Client: The target is a protein annotated as polyketide cyclase / dehydrase and lipid transport, with this sequence: MWTYEHSTDINASPARIWALFSDVPGWKHWNAGIEDIRMHGPFAVGTTFTMKPPGEDAFTSTLIEVVAQEVFTDETIIDGTRVVVTHRILPLAPDRAKVSYNTRITGPAAEDFGPMVTADFPDVLRALKRLAEQTTG

The starting nanobody, numbered sequentially along its chain, is: QVQLVETGGGLVQPGGSLKLSCAASGSTAYIYAMGWYRQAPGKQRELVATMRRYGGGSSEDSVKGRFTISRDNAKNTVYLQMNSLKPEDTAVYYCNAKKFLSKEREYWGQGTQVTVSS

Modelled complex:
């Protein structure tokens, strides 16, 4: 098993952060690892989405856990290797939360795939933080 | 699609040296390993050396101490430094790349001939 976790504190409410998480088509506007993304149903357990990284083939993931304002988890299976990414919001205060992306990979290529799939998490969480903390004047 | 271009092959005397180069182009973001294989006439293709993206390089026992794999990540290029060459090293040397998140998992170059002869 290969695991990795990256966390950041965000000065925004859990509800604000969840709005960004649940707007899957909107992920490409702040996550530079996404050229295109398509949601194949509601933001709920069992729904799949197809994501295309810049210059690479698209792949399909399944939502396996969705608890509003708390957590969502997706699963991707690639050649027998299972990649599970859990996105958790932990409230710290009414307008502050800790957001963590936790990755667990099992299967034959876990140690090779792990660094590749998680290398951009610091940049992705930084972009989420920037967007979630934006205020209107 | 990944394209692999090998260079550096040729004719060399026993005890000599050659440096092979393999440049990868195209959809390279998810290449996790590159390496060198060789095939002598009438023999099966065999692994010579591997360079992992998130690890080091290694050479197979038959060439350990004589062949060293290295890389230039900025150019998506791996090199095979071949020293103390023997007639038994005569073969076509092929570059290989392994990739995830694509229909094609493995890519091969066209090969470069290495001939070790007096």
């Amino acid at each position: 098993m290969w695991t990795y976790e990256h966390s950041t504190d965000i000065n925004a409410s859990p509800a604000r952060i969840w709005a960004l998480f649940s707007d899957v088509p909107g992920w490409k506007h702040w996550n530079a690892g996404i050229e295109d993304i398509r949601m194949h149903g509601p933001f709920a357990v069992g729904t799949t989405f197809t994501m295309k990284p810049p210059g690479e083939d698209a792949f399909t993931s399944t939502l396996i856990e969705v608890v509003a304002q708390e957590v969502f988890t997706d699963e991707t299976i690639i050649d027998g290797t299972r990649v599970v990414v859990t996105h958790r919001i932990l409230p710290l205060a009414p307008d502050r939360a800790k957001v963590s992306y936790n990755t667990r990979i099992t299967g034959p290529a876990a140690e090779d795939f792990g660094p590749m799939v998680t290398a951009d998490f610091p940049d992705v969480l930084r972009a989420l933080k920037r967007l979630a903390e934006q205020t209107t004047g | 699609q990944v394209q692999l271009v090998e260079t550096g092959g040729g004719l060399v005397q026993p005890g000599g040296s050659l440096k092979l180069s393999c440049a990868a182009s195209g959809s390279t973001a998810y290449i996790y390993a590159m390496g060198w294989y060789r095939q002598a006439p009438g023999k099966q293709r065999e692994l010579v050396a591997t360079m992992r993206r998130y690890g080091g390089g290694s050479s197979e026992d038959s060439v350990k101490g004589r062949f060293t794999i290295s890389r230039d990540n900025a150019k998506n290029t791996v090199y095979l430094q071949m020293n103390s060459l023997k007639p038994e090293d005569t073969a076509v040397y092929y570059c290989n790349a392994k990739k995830f998140l694509s229909k094609e998992r493995e890519y091969w170059g066209q090969g470069t001939q290495v001939t070790v002869s007096s």

Consultant: The structures and effects I describe come from a prediction model, and real binding may differ.

Client: What does swapping Y to R at position 54 and S to D at position 102 do to the binder's affinity?

Consultant: It lowers predicted affinity sharply. In the starting design, Y54 in CDR2 rests against the target's helical P115 and M116, while S102 in CDR3 only grazes the target's D57. The variant has no reliable placement, so its contacts are unknown. A charged arginine may suit that nonpolar patch poorly.

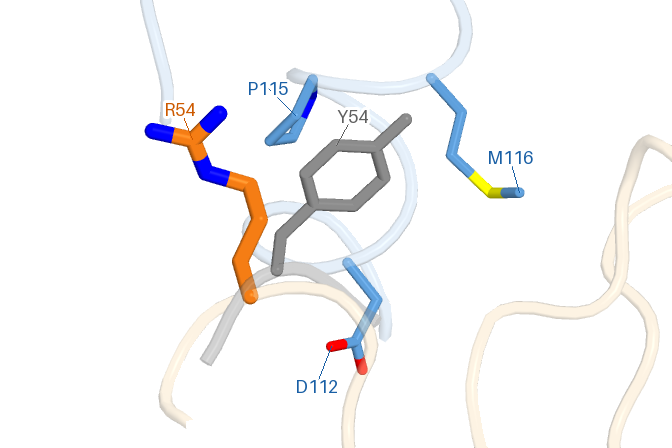
Y to R at position 54, overlaid on the parent's pose near D112, P115 and M116, with the old side chain gray, the new one orange and target residues blue. Only one of the repeated predictions is pictured each time, with dashes for its possible hydrogen bonds; the discussion ignores those that don't recur across predictions.

Client: Is S to G at position 27, with A to R at position 29, a gain-of-affinity change?

Consultant: Yes, predicted affinity improves, and this variant becomes the parent sequence. Both swaps are in CDR1. G27 gives up the serine's hydrogen bond to the backbone of the target's G55. R29 keeps the alanine's contacts with the target's E56, but also reaches the helix, forming a salt bridge with D120 and hydrogen bonds to the backbone of M116 and V117. That reach plausibly outweighs the lost bond.

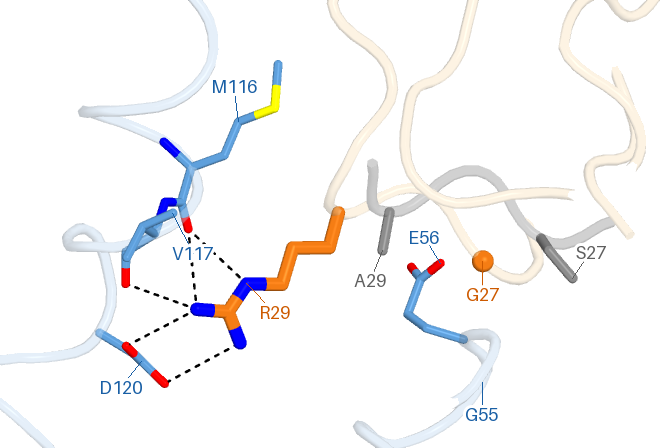
The swaps at positions 27 and 29, with target residues G55, E56, M116, V117 and D120.

Client: Does Y to K at position 32, with Y to F at position 54, compromise recognition of the target?

Consultant: Yes, recognition is predicted to suffer. Y32 in CDR1 leans on the target's M116, which K32 hardly reaches. F54 keeps the contact with the target's P115 and adds M116, so losing the ring at 32 may be the cost in this setting.

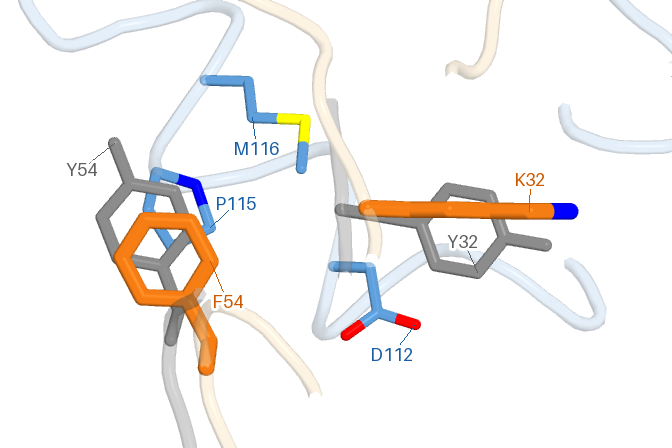
The swaps at positions 32 and 54, with target residues D112, P115 and M116.

Client: What do F to Y at position 100 and S to D at position 102 do to affinity?

Consultant: They raise it in the model, and both join the parent sequence. Y100 in CDR3 keeps the phenylalanine's contacts with the target's A109, D112, F113 and M116, and its hydroxyl allows a hydrogen bond to D112. D102 puts a negative charge near the target's D57, which is normally unfavorable. The new bond is the likelier benefit, though the swaps are not separated.

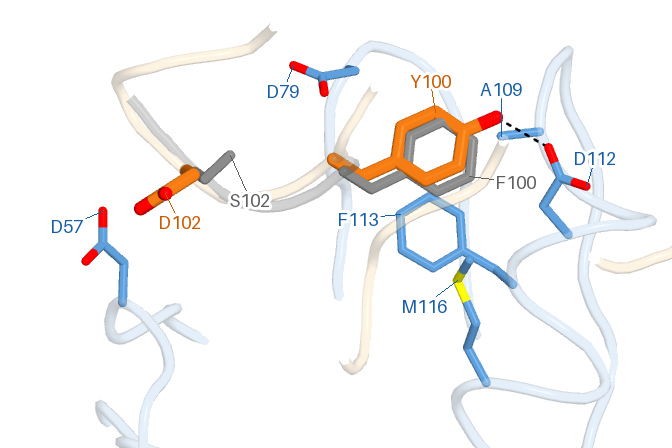
The swaps at positions 100 and 102, with target residues including D57, D112 and F113.

Client: Is Y to L at position 32, with Y to F at position 100, a gain-of-affinity change?

Consultant: No, it greatly reduces predicted affinity. L32 extends the tyrosine's contact with the target's D112 to F113 and M116. F100, however, loses the hydrogen bond and leaves A109, D112 and M116, lying against I78 and F113 instead. The hydroxyl may help hold the ring in place.

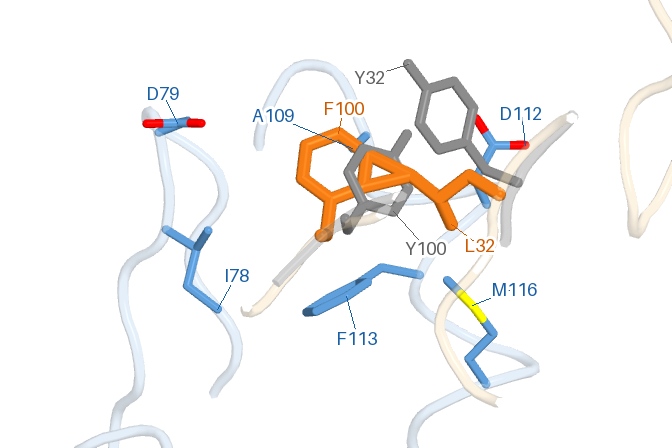
The swaps at positions 32 and 100, with target residues including I78, D112, F113 and M116.

Client: Do R to G at position 52, Y to F at position 100 and D to L at position 102 compromise recognition?

Consultant: Yes, severely, according to the prediction. The model cannot settle on a bound arrangement. The swaps remove the salt bridge from R52 in CDR2 and the hydrogen bond from Y100, both to the target's D112. Removing the negative charge beside the target's D57 apparently does not compensate.

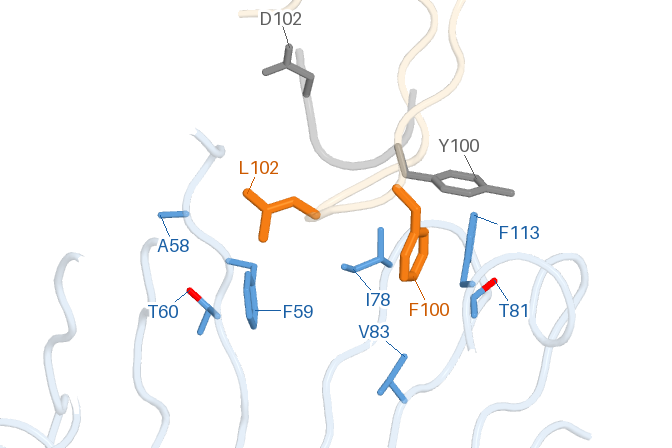
The swaps at positions 100 and 102, with target residues including F59, I78 and F113.

Client: What do T to K at position 28 and Y to H at position 54 do to affinity?

Consultant: Computed affinity falls steeply. Position 28 in CDR1 only brushes the target's E56 with either residue. H54 keeps the tyrosine's contact with the target's P115 but loses M116, suggesting that a smaller, more polar ring covers this patch less well.

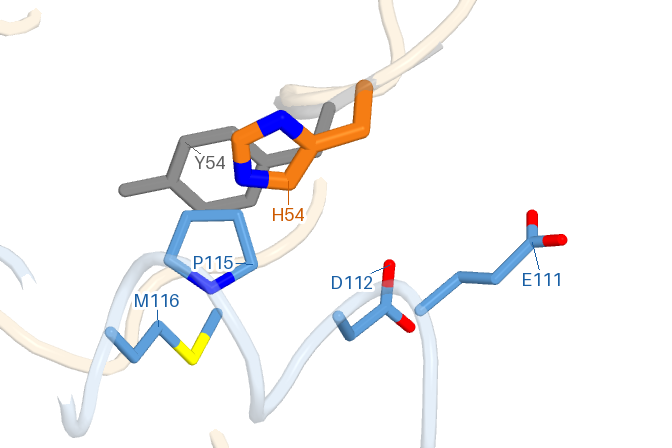
Y to H at position 54, with target residues E111, D112, P115 and M116.

Client: On the current parent sequence, is Y to K at position 32, with Y to F at position 54, a gain-of-affinity change?

Consultant: No, predicted affinity is about unchanged, and the parent stays. K32 loosens the tyrosine's contact with the target's D112, while F54 still covers P115 and M116. The binder's Q1 gains a backbone hydrogen bond to the target's G55. This pair was harmful earlier, so its effect seems to depend on the surrounding residues.

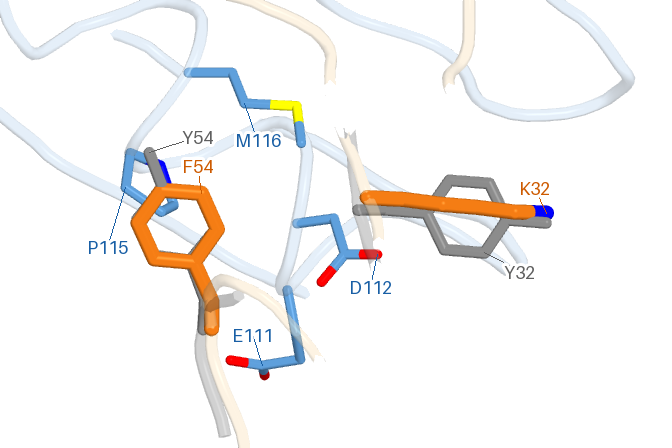
The swaps at positions 32 and 54, with target residues E111, D112, P115 and M116.

Client: Does Y to S at position 32, with Y to L at position 100, compromise recognition?

Consultant: Yes, the model expects weaker recognition. S32 loses the tyrosine's contact with the target's D112 and scarcely reaches M116. L100 still meets D112, F113 and M116, but gives up A109 and the hydrogen bond. Nonpolar bulk alone may be an incomplete substitute for tyrosine there.

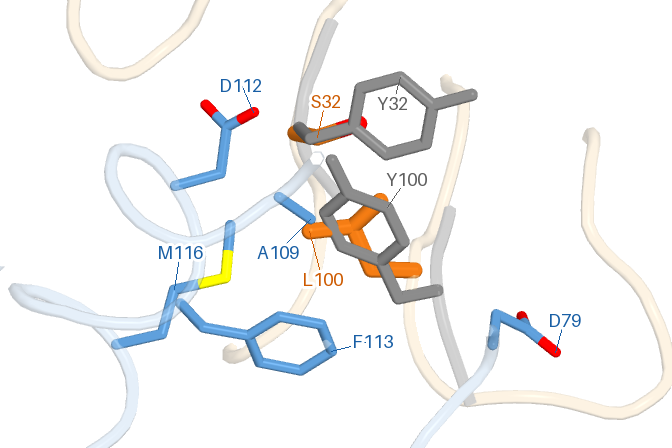
The swaps at positions 32 and 100, with target residues including A109, D112, F113 and M116.

Client: What do G to S at position 27 and R to A at position 29 do to affinity?

Consultant: This return to the starting residues lowers predicted affinity. A29 holds on to the target's E56 but cannot form the salt bridge with D120 or the bond to the M116 backbone. S27, like the glycine, only skims the target's G55 and E56. That supports arginine as the useful half of the earlier pair.

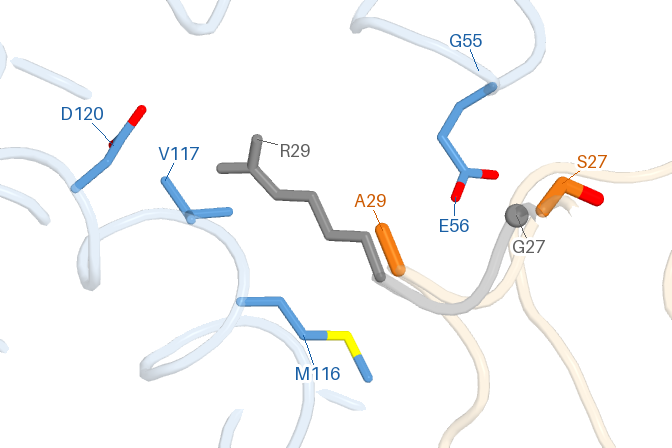
The swaps at positions 27 and 29, with target residues G55, E56, M116, V117 and D120.

Client: Is T to L at position 28, with Y to Q at position 30, a gain-of-affinity change?

Consultant: No, predicted affinity drops a long way, and no dependable binding geometry emerges. T28 is marginal to the interface, but Y30 in CDR1 spans the target's loop residue E56 and helical F113 and M116. Glutamine probably cannot replace that broad aromatic surface.

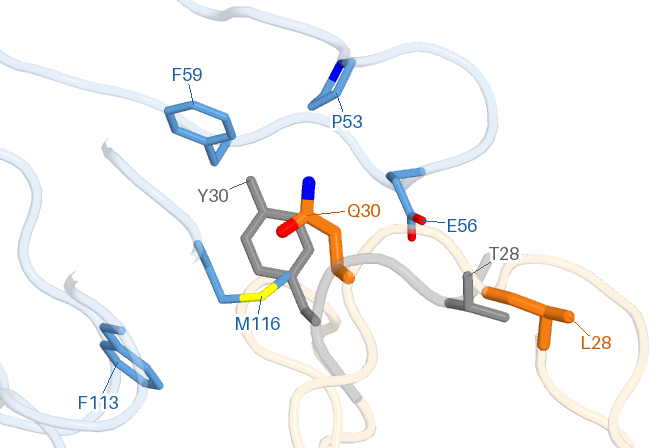
The swaps at positions 28 and 30, with target residues including E56, F113 and M116.

Client: Does I to A at position 31, with Y to R at position 100, compromise recognition?

Consultant: Yes, the predicted loss is large, and the binder's placement becomes uncertain. I31 in CDR1 has only a glancing contact with the target's M116, though it might support its own loop. Arginine at 100 could in principle pair with the target's D112, but it may fit poorly against nonpolar A109, F113 and M116.

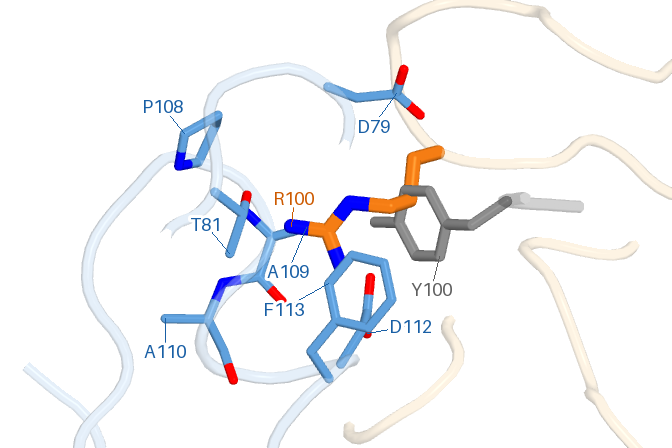
Y to R at position 100, overlaid on the parent's pose near target residues including A109, D112 and F113.

Client: What do Y to K at position 32, K to E at position 98 and R to K at position 105 do to affinity?

Consultant: They raise predicted affinity, and all three enter the parent sequence. K32 meets the target's D112 more lightly than tyrosine does. In CDR3, position 98 has no lasting target contact before or after, and K105 preserves the salt bridge with the target's D79. Elsewhere, the binder's R29 gains a bond to the V117 backbone and L101 settles against D57, while other contacts loosen. The contacts do not clearly explain the gain.

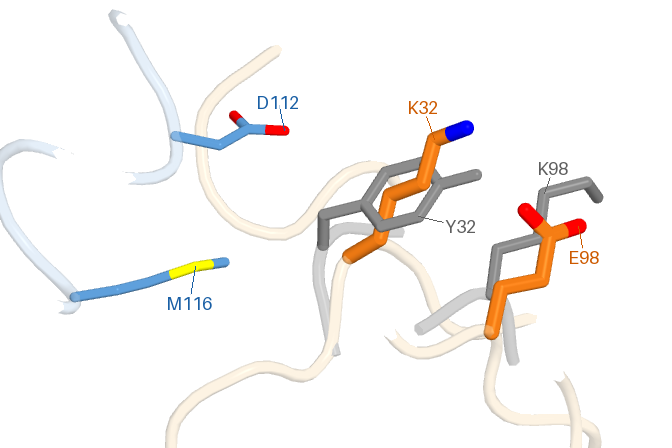
The swaps at positions 32 and 98, with target residues D112 and M116.

Client: Is R to H at position 29, with Y to S at position 54, a gain-of-affinity change?

Consultant: No, modelled affinity is much reduced. H29 keeps its bonds to the target's E56 and M116 but loses V117 and the D120 salt bridge. S54 forms hydrogen bonds with the target's D112, yet leaves P115 and M116 without the ring. New polar bonds apparently fail to repay those losses.

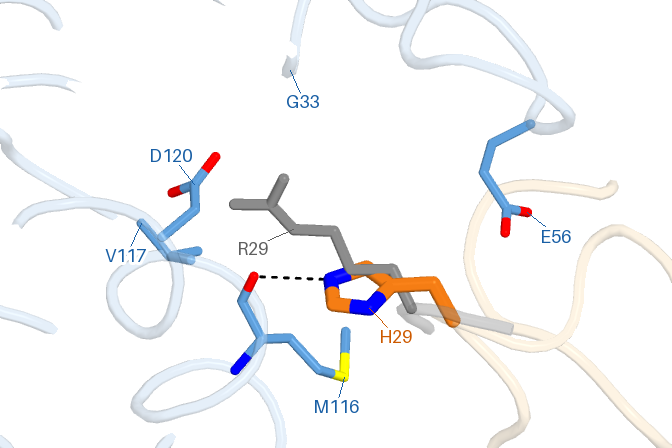
R to H at position 29, with target residues including E56, M116, V117 and D120.

Client: Does R to Y at position 53, with Y to F at position 54, compromise recognition?

Consultant: Yes, predicted recognition weakens. R53 in CDR2 lightly touches the target's M116, while Y53 makes no stable contact. F54 retains P115 and M116 but loses D112. Removing a positive charge near this acidic surface may also matter, especially as F54 appears in an earlier neutral variant.

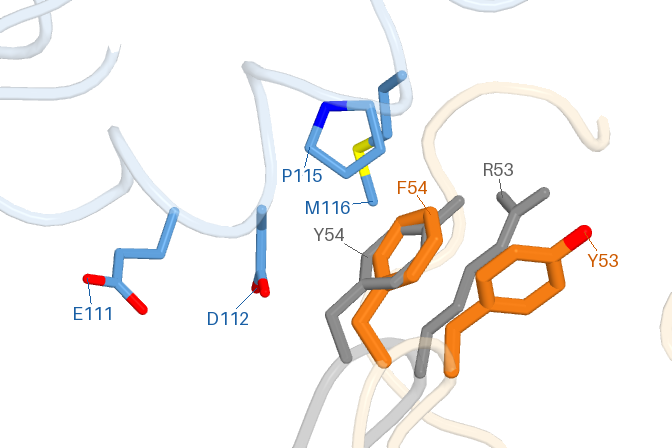
The swaps at positions 53 and 54, with target residues E111, D112, P115 and M116.

Client: What do R to S at position 29 and Y to L at position 100 do to affinity?

Consultant: They lower it in the prediction. S29 keeps only the backbone bond to the target's E56, losing D120, M116 and V117. L100 touches the same residues as tyrosine but cannot hydrogen bond to the target's D112. Both swaps remove polar links to the helix, which probably explains the decline.

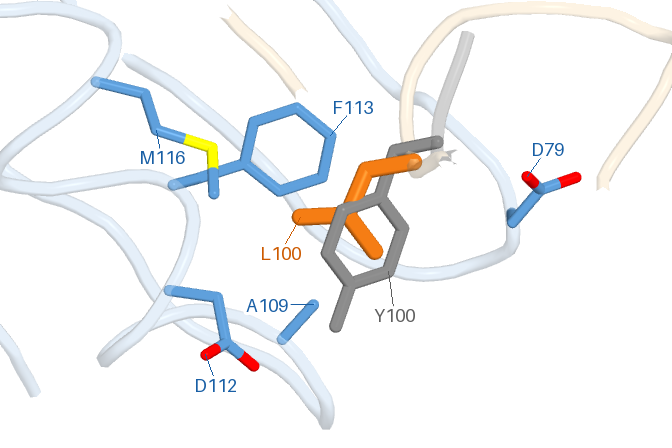
Y to L at position 100, with target residues including A109, D112, F113 and M116.

Client: Is the combination of Y to W at position 30, I to V at position 31 and Y to N at position 100 a gain-of-affinity change?

Consultant: No, expected affinity falls sharply, and the model finds no convincing complex. Tryptophan may crowd the space Y30 occupies against the target's E56 and M116, and asparagine lacks the ring Y100 lays against F113. V31 trims a peripheral side chain. Their separate effects are unknown.

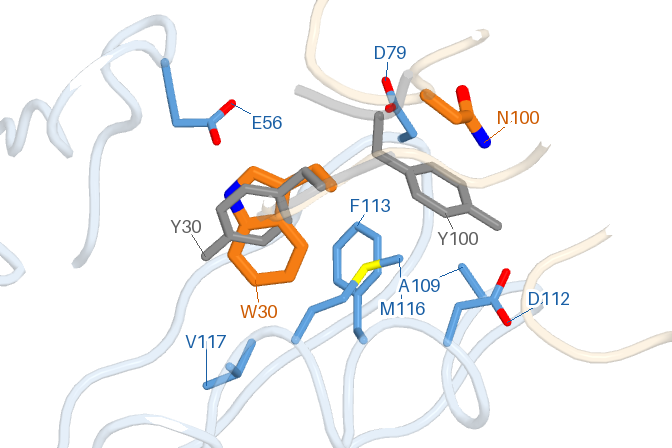
The swaps at positions 30 and 100, overlaid on the parent's pose near target residues including E56, D112, F113 and M116.

Client: Which design comes out best overall?

Consultant: The current parent sequence, which carries G27, R29, K32, E98, Y100, D102 and K105. Its interface is modelled with confidence, and it is predicted to bind far better than the start: QVQLVETGGGLVQPGGSLKLSCAASGGTRYIKAMGWYRQAPGKQRELVATMRRYGGGSSEDSVKGRFTISRDNAKNTVYLQMNSLKPEDTAVYYCNAEKYLDKEKEYWGQGTQVTVSS

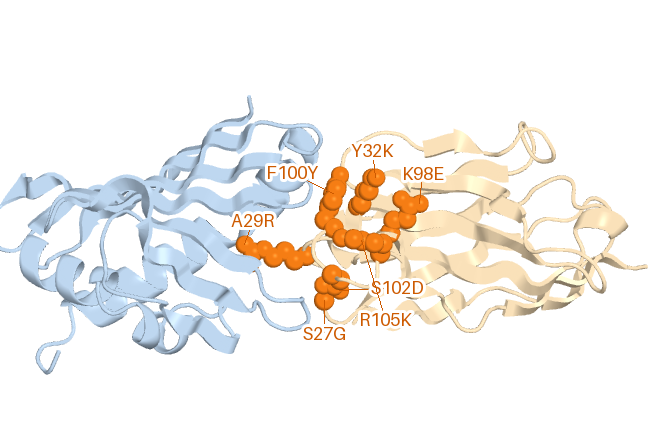
The whole final complex, with the target pale blue, the binder pale orange and side chains that differ from the start as orange spheres.

Client: What does this target want from a binder?

Consultant: The predictions favor aromatic side chains against the target's D112 to M116 helix, with polar anchors around them. On the binder, that means tyrosine at 100 to cover F113 and bond to D112, tyrosine at 30 spanning E56 and M116, and tyrosine, or possibly phenylalanine, at 54 over P115 and M116. They also favor positive charges facing the target's acids: R29 to D120, K99 to E56 and K105 to D79. The binder's L101 supplies nonpolar contact with F59, and the backbone of K103 bonds to D57.

Position 32 can do without a ring in some settings, and D102 is tolerated despite the nearby acids. The predictions argue against shortening R29, putting small or charged residues at 54, or replacing Y30 or Y100. Every variant changes several residues at once, so these preferences remain inferences.